Designing a minibinder against PhoP

How does a small protein grip a surface where oily and charged groups lie side by side? This site on PhoP, the alkaline phosphatase synthesis transcriptional regulatory protein from Planctomycetota, poses that problem. Covering nonpolar groups releases water, usually a gain, but burying a charge without a partner is costly.

The target sequence is: MEIKKILIAEDNPGLARVLAFKFKSCGYTPVSCADGQLAWDAFQADQFAAVVSDQEMPNMTGVELCQHVRSVNPDIPLFLVTGRQLELANTDAVASLDLSQIFAKPFSPGNVVKAVEAAIVKCGASA

Our starting binder, of 85 residues, is: NNMTVEEMVEIFEYYLRELIEELRSKNLDEEQAIDLLFDYLIEFYREVRKHEGFSEELYKLLRKLYRRFLREFFKVLYKILEERQ

The predicted pose of the binder on its target:
Amino acid sequence: MEIKKILIAEDNPGLARVLAFKFKSCGYTPVSCADGQLAWDAFQADQFAAVVSDQEMPNMTGVELCQHVRSVNPDIPLFLVTGRQLELANTDAVASLDLSQIFAKPFSPGNVVKAVEAAIVKCGASA
Amino acid sequence: NNMTVEEMVEIFEYYLRELIEELRSKNLDEEQAIDLLFDYLIEFYREVRKHEGFSEELYKLLRKLYRRFLREFFKVLYKILEERQ
Repeated sequence: MEIKKILIAEDNPGLARVLAFKFKSCGYTPVSCADGQLAWDAFQADQFAAVVSDQEMPNMTGVELCQHVRSVNPDIPLFLVTGRQLELANTDAVASLDLSQIFAKPFSPGNVVKAVEAAIVKCGASA
Repeated sequence: NNMTVEEMVEIFEYYLRELIEELRSKNLDEEQAIDLLFDYLIEFYREVRKHEGFSEELYKLLRKLYRRFLREFFKVLYKILEERQ
């Protein structure tokens, strides 16, 4: 209940703004980072309820970011957003990450928030 | 049935123009406008996806147009909201 921060790794400023707006309107505190390395630095410096990352980012891809997160947190809900969902979903790297969901662009921002919210509830309930 | 760069840009320009016209014709708040934005983005992608066999060049273009769609949307939206003050 105390952790309301959502890490958003997204280099498209418009999409980052949309996601932050929708998460904030639902009572979360969005933290947006414009690349995967900045997101990884932010993750290590704070506590988050979930991570929502674009796959296609400079310096560190979404999969690479999720690999770093999983190395220190096996349970946090992880979400990827990509324009190439089917190609990404079939990789061994993705299979090992235990992602909550992969969203294809274009996605409904409201559906992303609902999915993240549901995953946070399930993670807290099993604790 | 392969899509050309010109065809993708034409489809992009059509849907962006339609979005902007609807934004200007209605008195939407920011949340409603964002919902409308994503309705138009879904239709844009649906039209583009009628073509099969995208090259890497076309995927890169699609990503750039998606970014531009959002940038132009926010430019117009904030001008509209500013004018309502």

Every structure here is computed, and every outcome comes from comparing predicted interfaces rather than from measurement. The binder meets the target with its second and third helices. Each variant is built on the best design so far, the incumbent, and judged against it.

How does threonine in place of Leu70 alter the way the binder recognises the target? Result: predicted recognition is about the same, so leucine stays. On helix 3, leucine rests against the target's Gly14 and Leu15. Threonine keeps Gly14, loses Leu15 and hydrogen bonds to the target's Asn12, apparently an even trade.

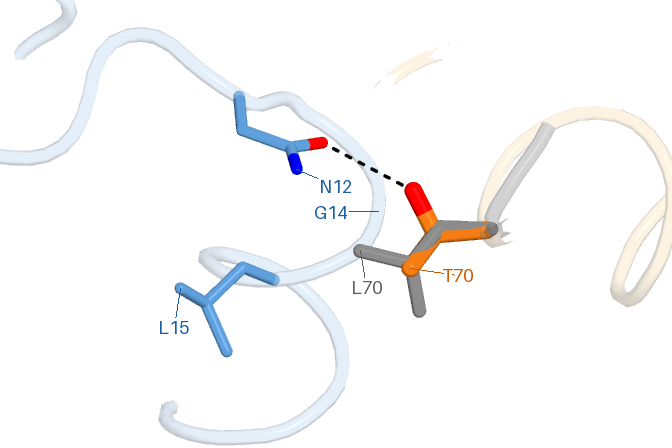
Threonine (new, orange) in place of Leu70 (old, gray), with the target's Asn12, Gly14 and Leu15 in blue. Dashes in these pictures mark polar contacts in a single prediction; a bond that most other predictions lack is treated as absent in the text.

Does lysine in place of Leu41 favour or disfavour binding? Result: it strongly disfavours predicted binding. This helix 2 leucine only grazes the target's Pro106, yet with lysine the binder cannot be placed reliably. So small a contact does not explain the loss; perhaps leucine supports the binder's own fold.

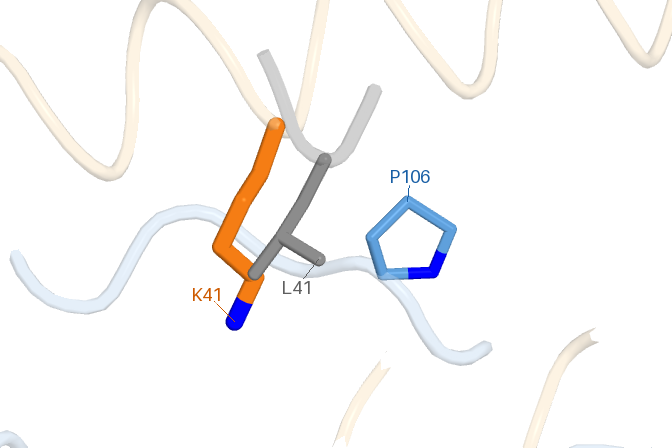
Lysine in place of Leu41, with the target's Pro106.

What's the verdict on lysine in place of Tyr59? Result: unfavourable, with much weaker binding expected. The tyrosine, on helix 3, lies against the target's Arg84, and the variant has no trustworthy docked arrangement. Exchanging a ring for a positive charge beside arginine plausibly turns packing into repulsion.

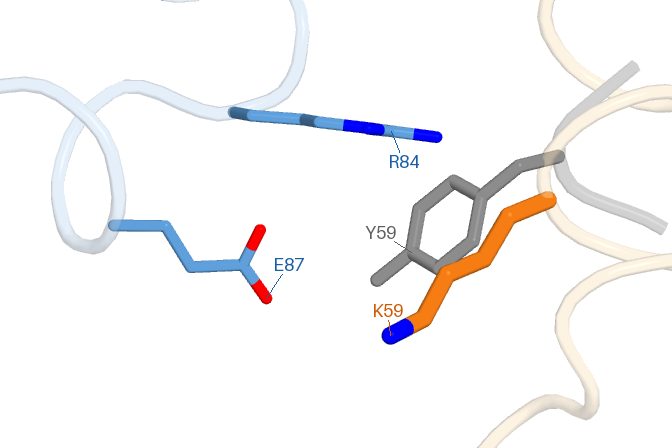
Lysine in place of Tyr59, with the target's Arg84 and Glu87.

How does glutamine in place of Tyr45 alter recognition? Result: modelled recognition worsens. From helix 2, tyrosine covers the target's Lys105 and Pro106. Glutamine still touches Pro106 and hydrogen bonds to the Lys105 backbone, but the binder's Ile42 loses Pro106 and its Tyr66 loses Lys105. The new bond seems not to repay the lost packing.

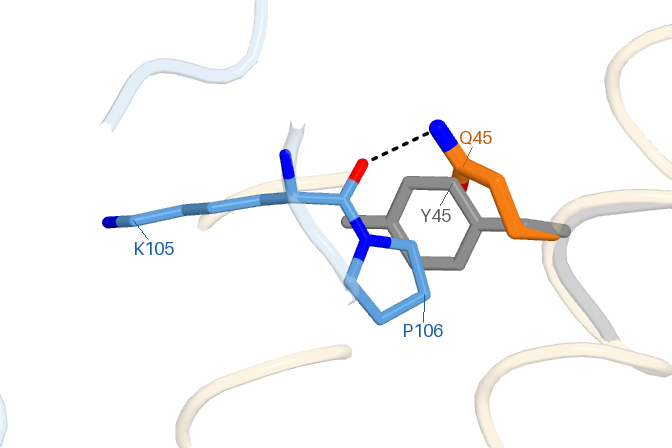
Glutamine in place of Tyr45, with the target's Lys105 and Pro106.

Is binding favoured or disfavoured by tyrosine in place of Glu31? Result: it is predicted to be disfavoured. This helix 2 glutamate touches the target's Phe21 and forms a salt bridge with its Lys22. Tyrosine keeps Phe21 and reaches the target's Ser25, but forfeits the bridge, a likely cause of the decline. The binder's Ile42 again slips off Pro106.

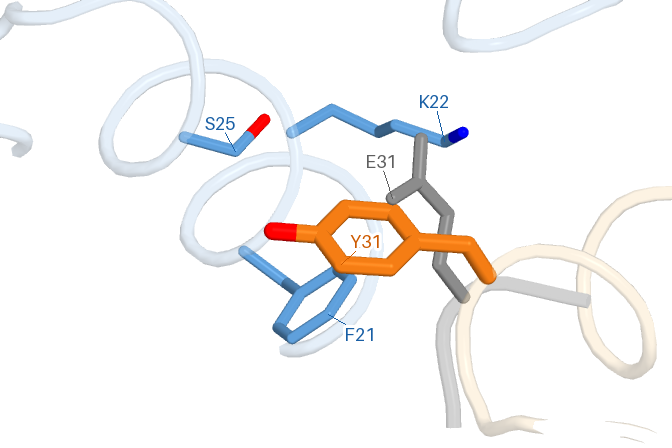
Tyrosine in place of Glu31, with the target's Phe21, Lys22 and Ser25.

What's the verdict on threonine in place of Arg67? Result: unfavourable, with weaker computed binding. Arginine extends from helix 3 to the target's Asp11, making both a salt bridge and a backbone hydrogen bond, and leans on neighbouring Asn12. Threonine touches and hydrogen bonds to Asn12 alone. Short and neutral, it presumably cannot replace the double hold on Asp11.

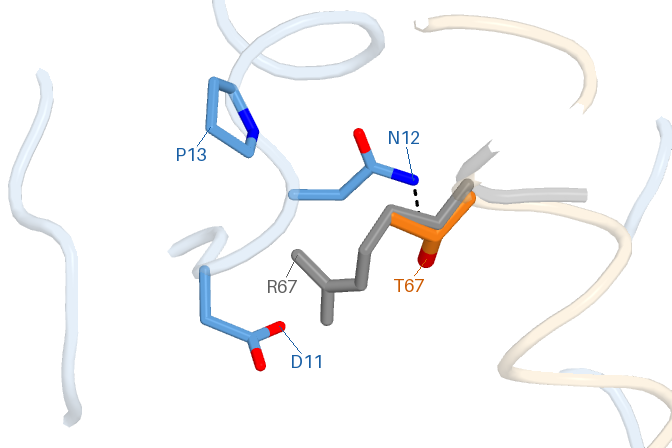
Threonine in place of Arg67, with the target's Asp11, Asn12 and Pro13.

What does glutamate in place of Ile34 do to recognition? Result: predicted recognition worsens sharply. Isoleucine, on helix 2, sits against the target's Val18 and Phe21; with glutamate, no convincing complex emerges. A carboxylate there would probably shed water without adequate compensation from that nonpolar surface.

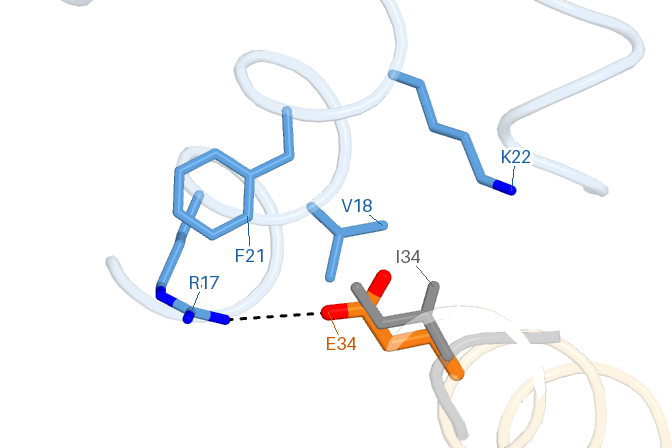
Glutamate in place of Ile34, with the target's Arg17, Val18, Phe21 and Lys22.

Do glycine in place of the binder's Glu56 and phenylalanine in place of Tyr66 together favour or disfavour binding? Result: they strongly disfavour modelled binding. In the incumbent's helix 3, Glu56 pairs with the target's Arg84 and Tyr66 rests on its Lys105. The variant's position on the target is uncertain. Glycine removes a charge and may loosen the helix, while phenylalanine removes a hydroxyl, but we cannot apportion the blame.

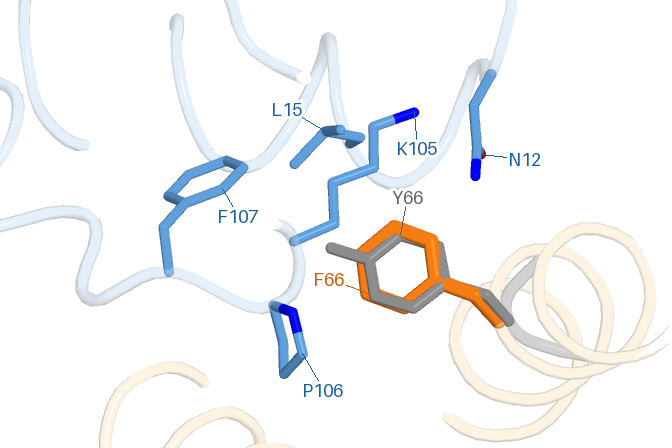
Phenylalanine in place of Tyr66, with the target's Asn12, Leu15, Lys105, Pro106 and Phe107.

What's the verdict on methionine in place of Glu30? Result: favourable, as predicted binding improves, and this variant becomes the incumbent. Both side chains reach from helix 2 to the target's Phe21, so the gain involves no new partner. Flexible, nonpolar methionine is probably a better neighbour for an aromatic ring than a carboxylate is.

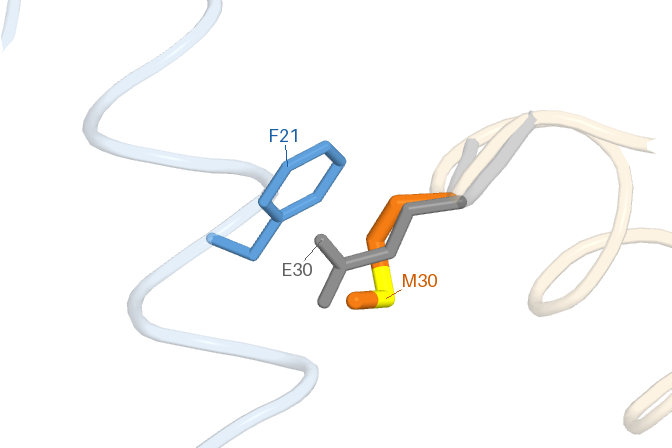
Methionine in place of Glu30, with the target's Phe21.

How does phenylalanine in place of Ile42 alter recognition? Result: computed recognition improves, and the mutation joins Met30 in the incumbent. From helix 2, isoleucine touches the target's Pro106, whereas phenylalanine spans both Pro106 and Phe107. The larger ring appears to cover nonpolar surface beyond isoleucine's reach.

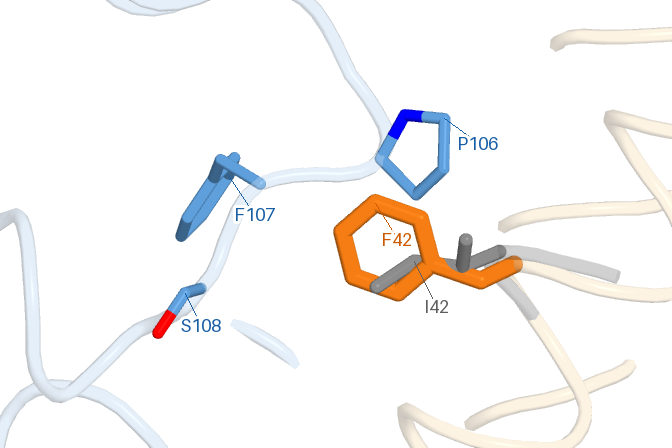
Phenylalanine in place of Ile42, with the target's Pro106, Phe107 and Ser108.

Does glutamate in place of Arg63 favour or disfavour binding? Result: it is predicted to do neither appreciably, so arginine stays. This helix 3 arginine forms a salt bridge with the target's Asp11 and lies against the target's Glu56, hydrogen bonding to its backbone. Glutamate instead pairs with the target's Lys105, but approaches the like charges of the target's Asp54 and Glu56. The gains and costs may roughly cancel.

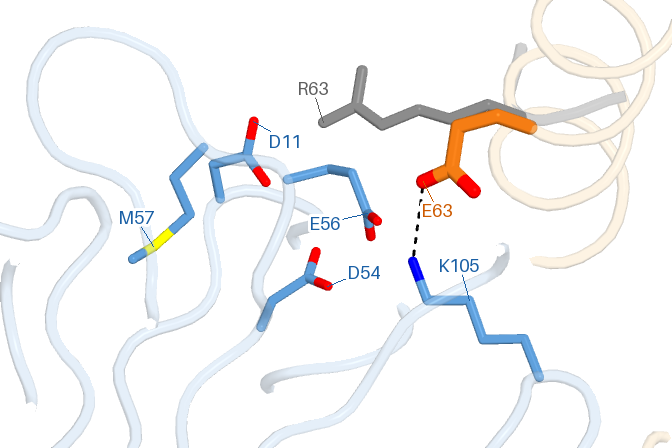
Glutamate in place of Arg63, with the target's Asp11, Asp54, Glu56 and Lys105.

What's the verdict on leucine in place of Phe54 together with aspartate in place of Tyr78? Result: favourable, with better binding expected, and both mutations are carried forward. Position 54, in a loop, has no steady target contact before or after. On helix 3, Tyr78 only brushes the target's Arg17, whereas aspartate makes a salt bridge with it. The binder's Tyr59 also gains contact with the target's Gly83 and Glu56, hydrogen bonding to the latter. Meanwhile the binder's Arg63 loses its bridge to Asp11, and its Tyr66 loses contact with Pro106. The new charge pair is a tempting explanation, but neither mutation is tested alone.

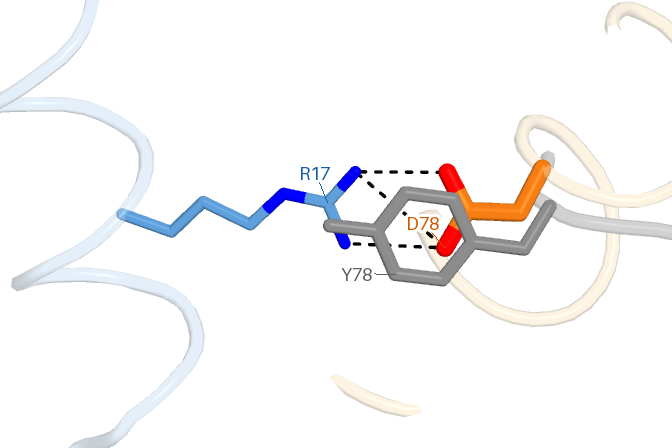
Aspartate in place of Tyr78, with the target's Arg17.

How does tyrosine in place of Phe38 alter recognition? Result: modelled recognition is essentially unchanged, and phenylalanine stays. Either ring reaches from helix 2 to the target's Val18, Phe107 and Pro109, although with tyrosine the binder's Ile34 loses Val18. The added hydroxyl seems to contribute little.

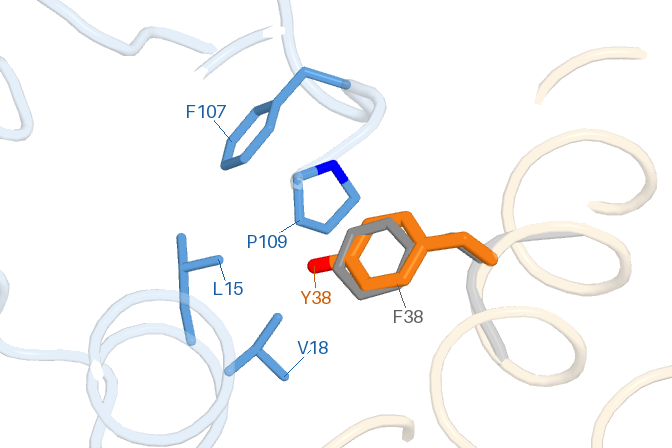
Tyrosine in place of Phe38, with the target's Val18, Phe107 and Pro109.

Does glutamine in place of the binder's Glu56 favour or disfavour binding? Result: it does neither to any clear degree in the prediction, and the incumbent stands. The salt bridge to the target's Arg84 becomes a hydrogen bond, and the binder's Tyr59 stops packing against the target's Glu56. A neutral polar partner apparently serves Arg84 about as well as a charged one.

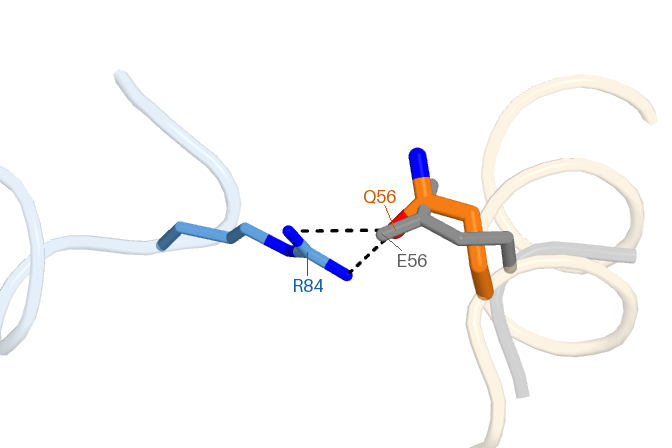
Glutamine in place of the binder's Glu56, with the target's Arg84.

What's the verdict on glutamine in place of Tyr66 together with glutamate in place of Phe74? Result: unfavourable, with far weaker predicted binding. On helix 3, Phe74 covers the target's Gly14, Arg17 and Val18, while glutamate offers only a salt bridge to Arg17. Tyr66 rests on the target's Lys105, while glutamine merely skims Asn12, Leu15 and Lys105. Elsewhere, the binder's Ile34 gains the target's Lys22, and its Tyr59 loses packing against the target's Glu56. Losing both rings probably outweighs the new charge pair, though their separate costs are unknown.

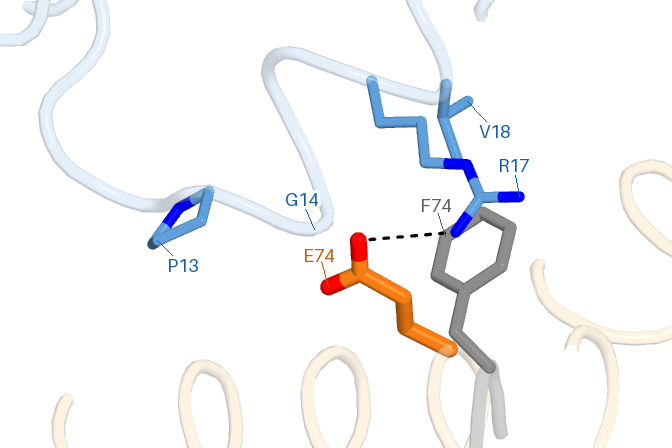
Glutamate in place of Phe74, with the target's Gly14, Arg17 and Val18.

How does isoleucine in place of Phe38 alter recognition? Result: computed recognition hardly changes, so phenylalanine remains. Of the ring's target partners, isoleucine keeps Pro109 and gives up Val18 and Phe107. The binder's Tyr66 takes over contact with the target's Leu15 from Leu70, and its Ile34 loses Val18. Such repacking may compensate, but the contacts do not fully explain the tolerance.

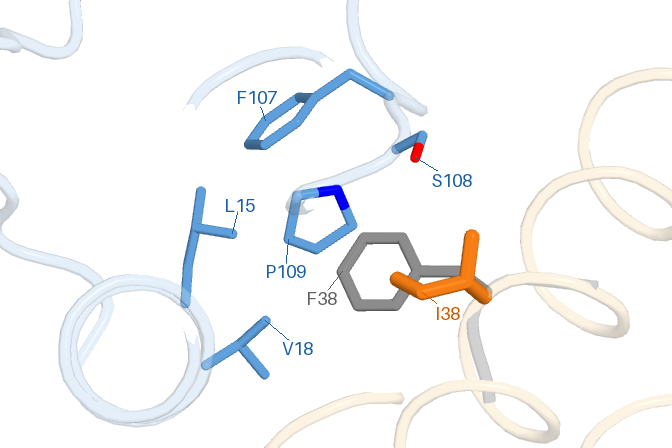
Isoleucine in place of Phe38, with the target's Leu15, Val18, Phe107 and Pro109.

The best design overall carries Met30, Phe42, Leu54 and Asp78. It is predicted to bind far better than the starting design, and its interface is modelled with confidence.

Its sequence is: NNMTVEEMVEIFEYYLRELIEELRSKNLDMEQAIDLLFDYLFEFYREVRKHEGLSEELYKLLRKLYRRFLREFFKVLDKILEERQ

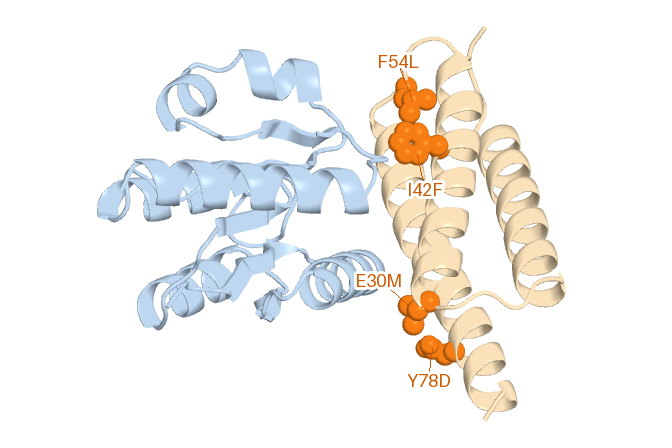
The whole final complex, with the target pale blue, the binder pale orange and the side chains that differ from the start as orange spheres.

What, then, does this target want? On binder helix 2, the predictions favour nonpolar side chains: Met30 and Ile34 around the target's Phe21, and the rings of Phe42 and Tyr45 over its stretch from Lys105 to Phe107. Position 38 accepts phenylalanine, tyrosine or isoleucine. On helix 3, they favour Tyr59 against the target's Arg84 and, on joint evidence only, rings at 66 and 74.

Around this packing, they favour the binder's Glu31 opposite the target's Lys22, Arg67 opposite its Asp11, and Asp78 opposite its Arg17, the last tested only alongside Leu54. Binder positions 56, 63 and 70 tolerate glutamine, glutamate and threonine respectively. The predictions argue against glutamate at 34, lysine at 41 or 59, and trading a well-packed aromatic ring for a polar contact.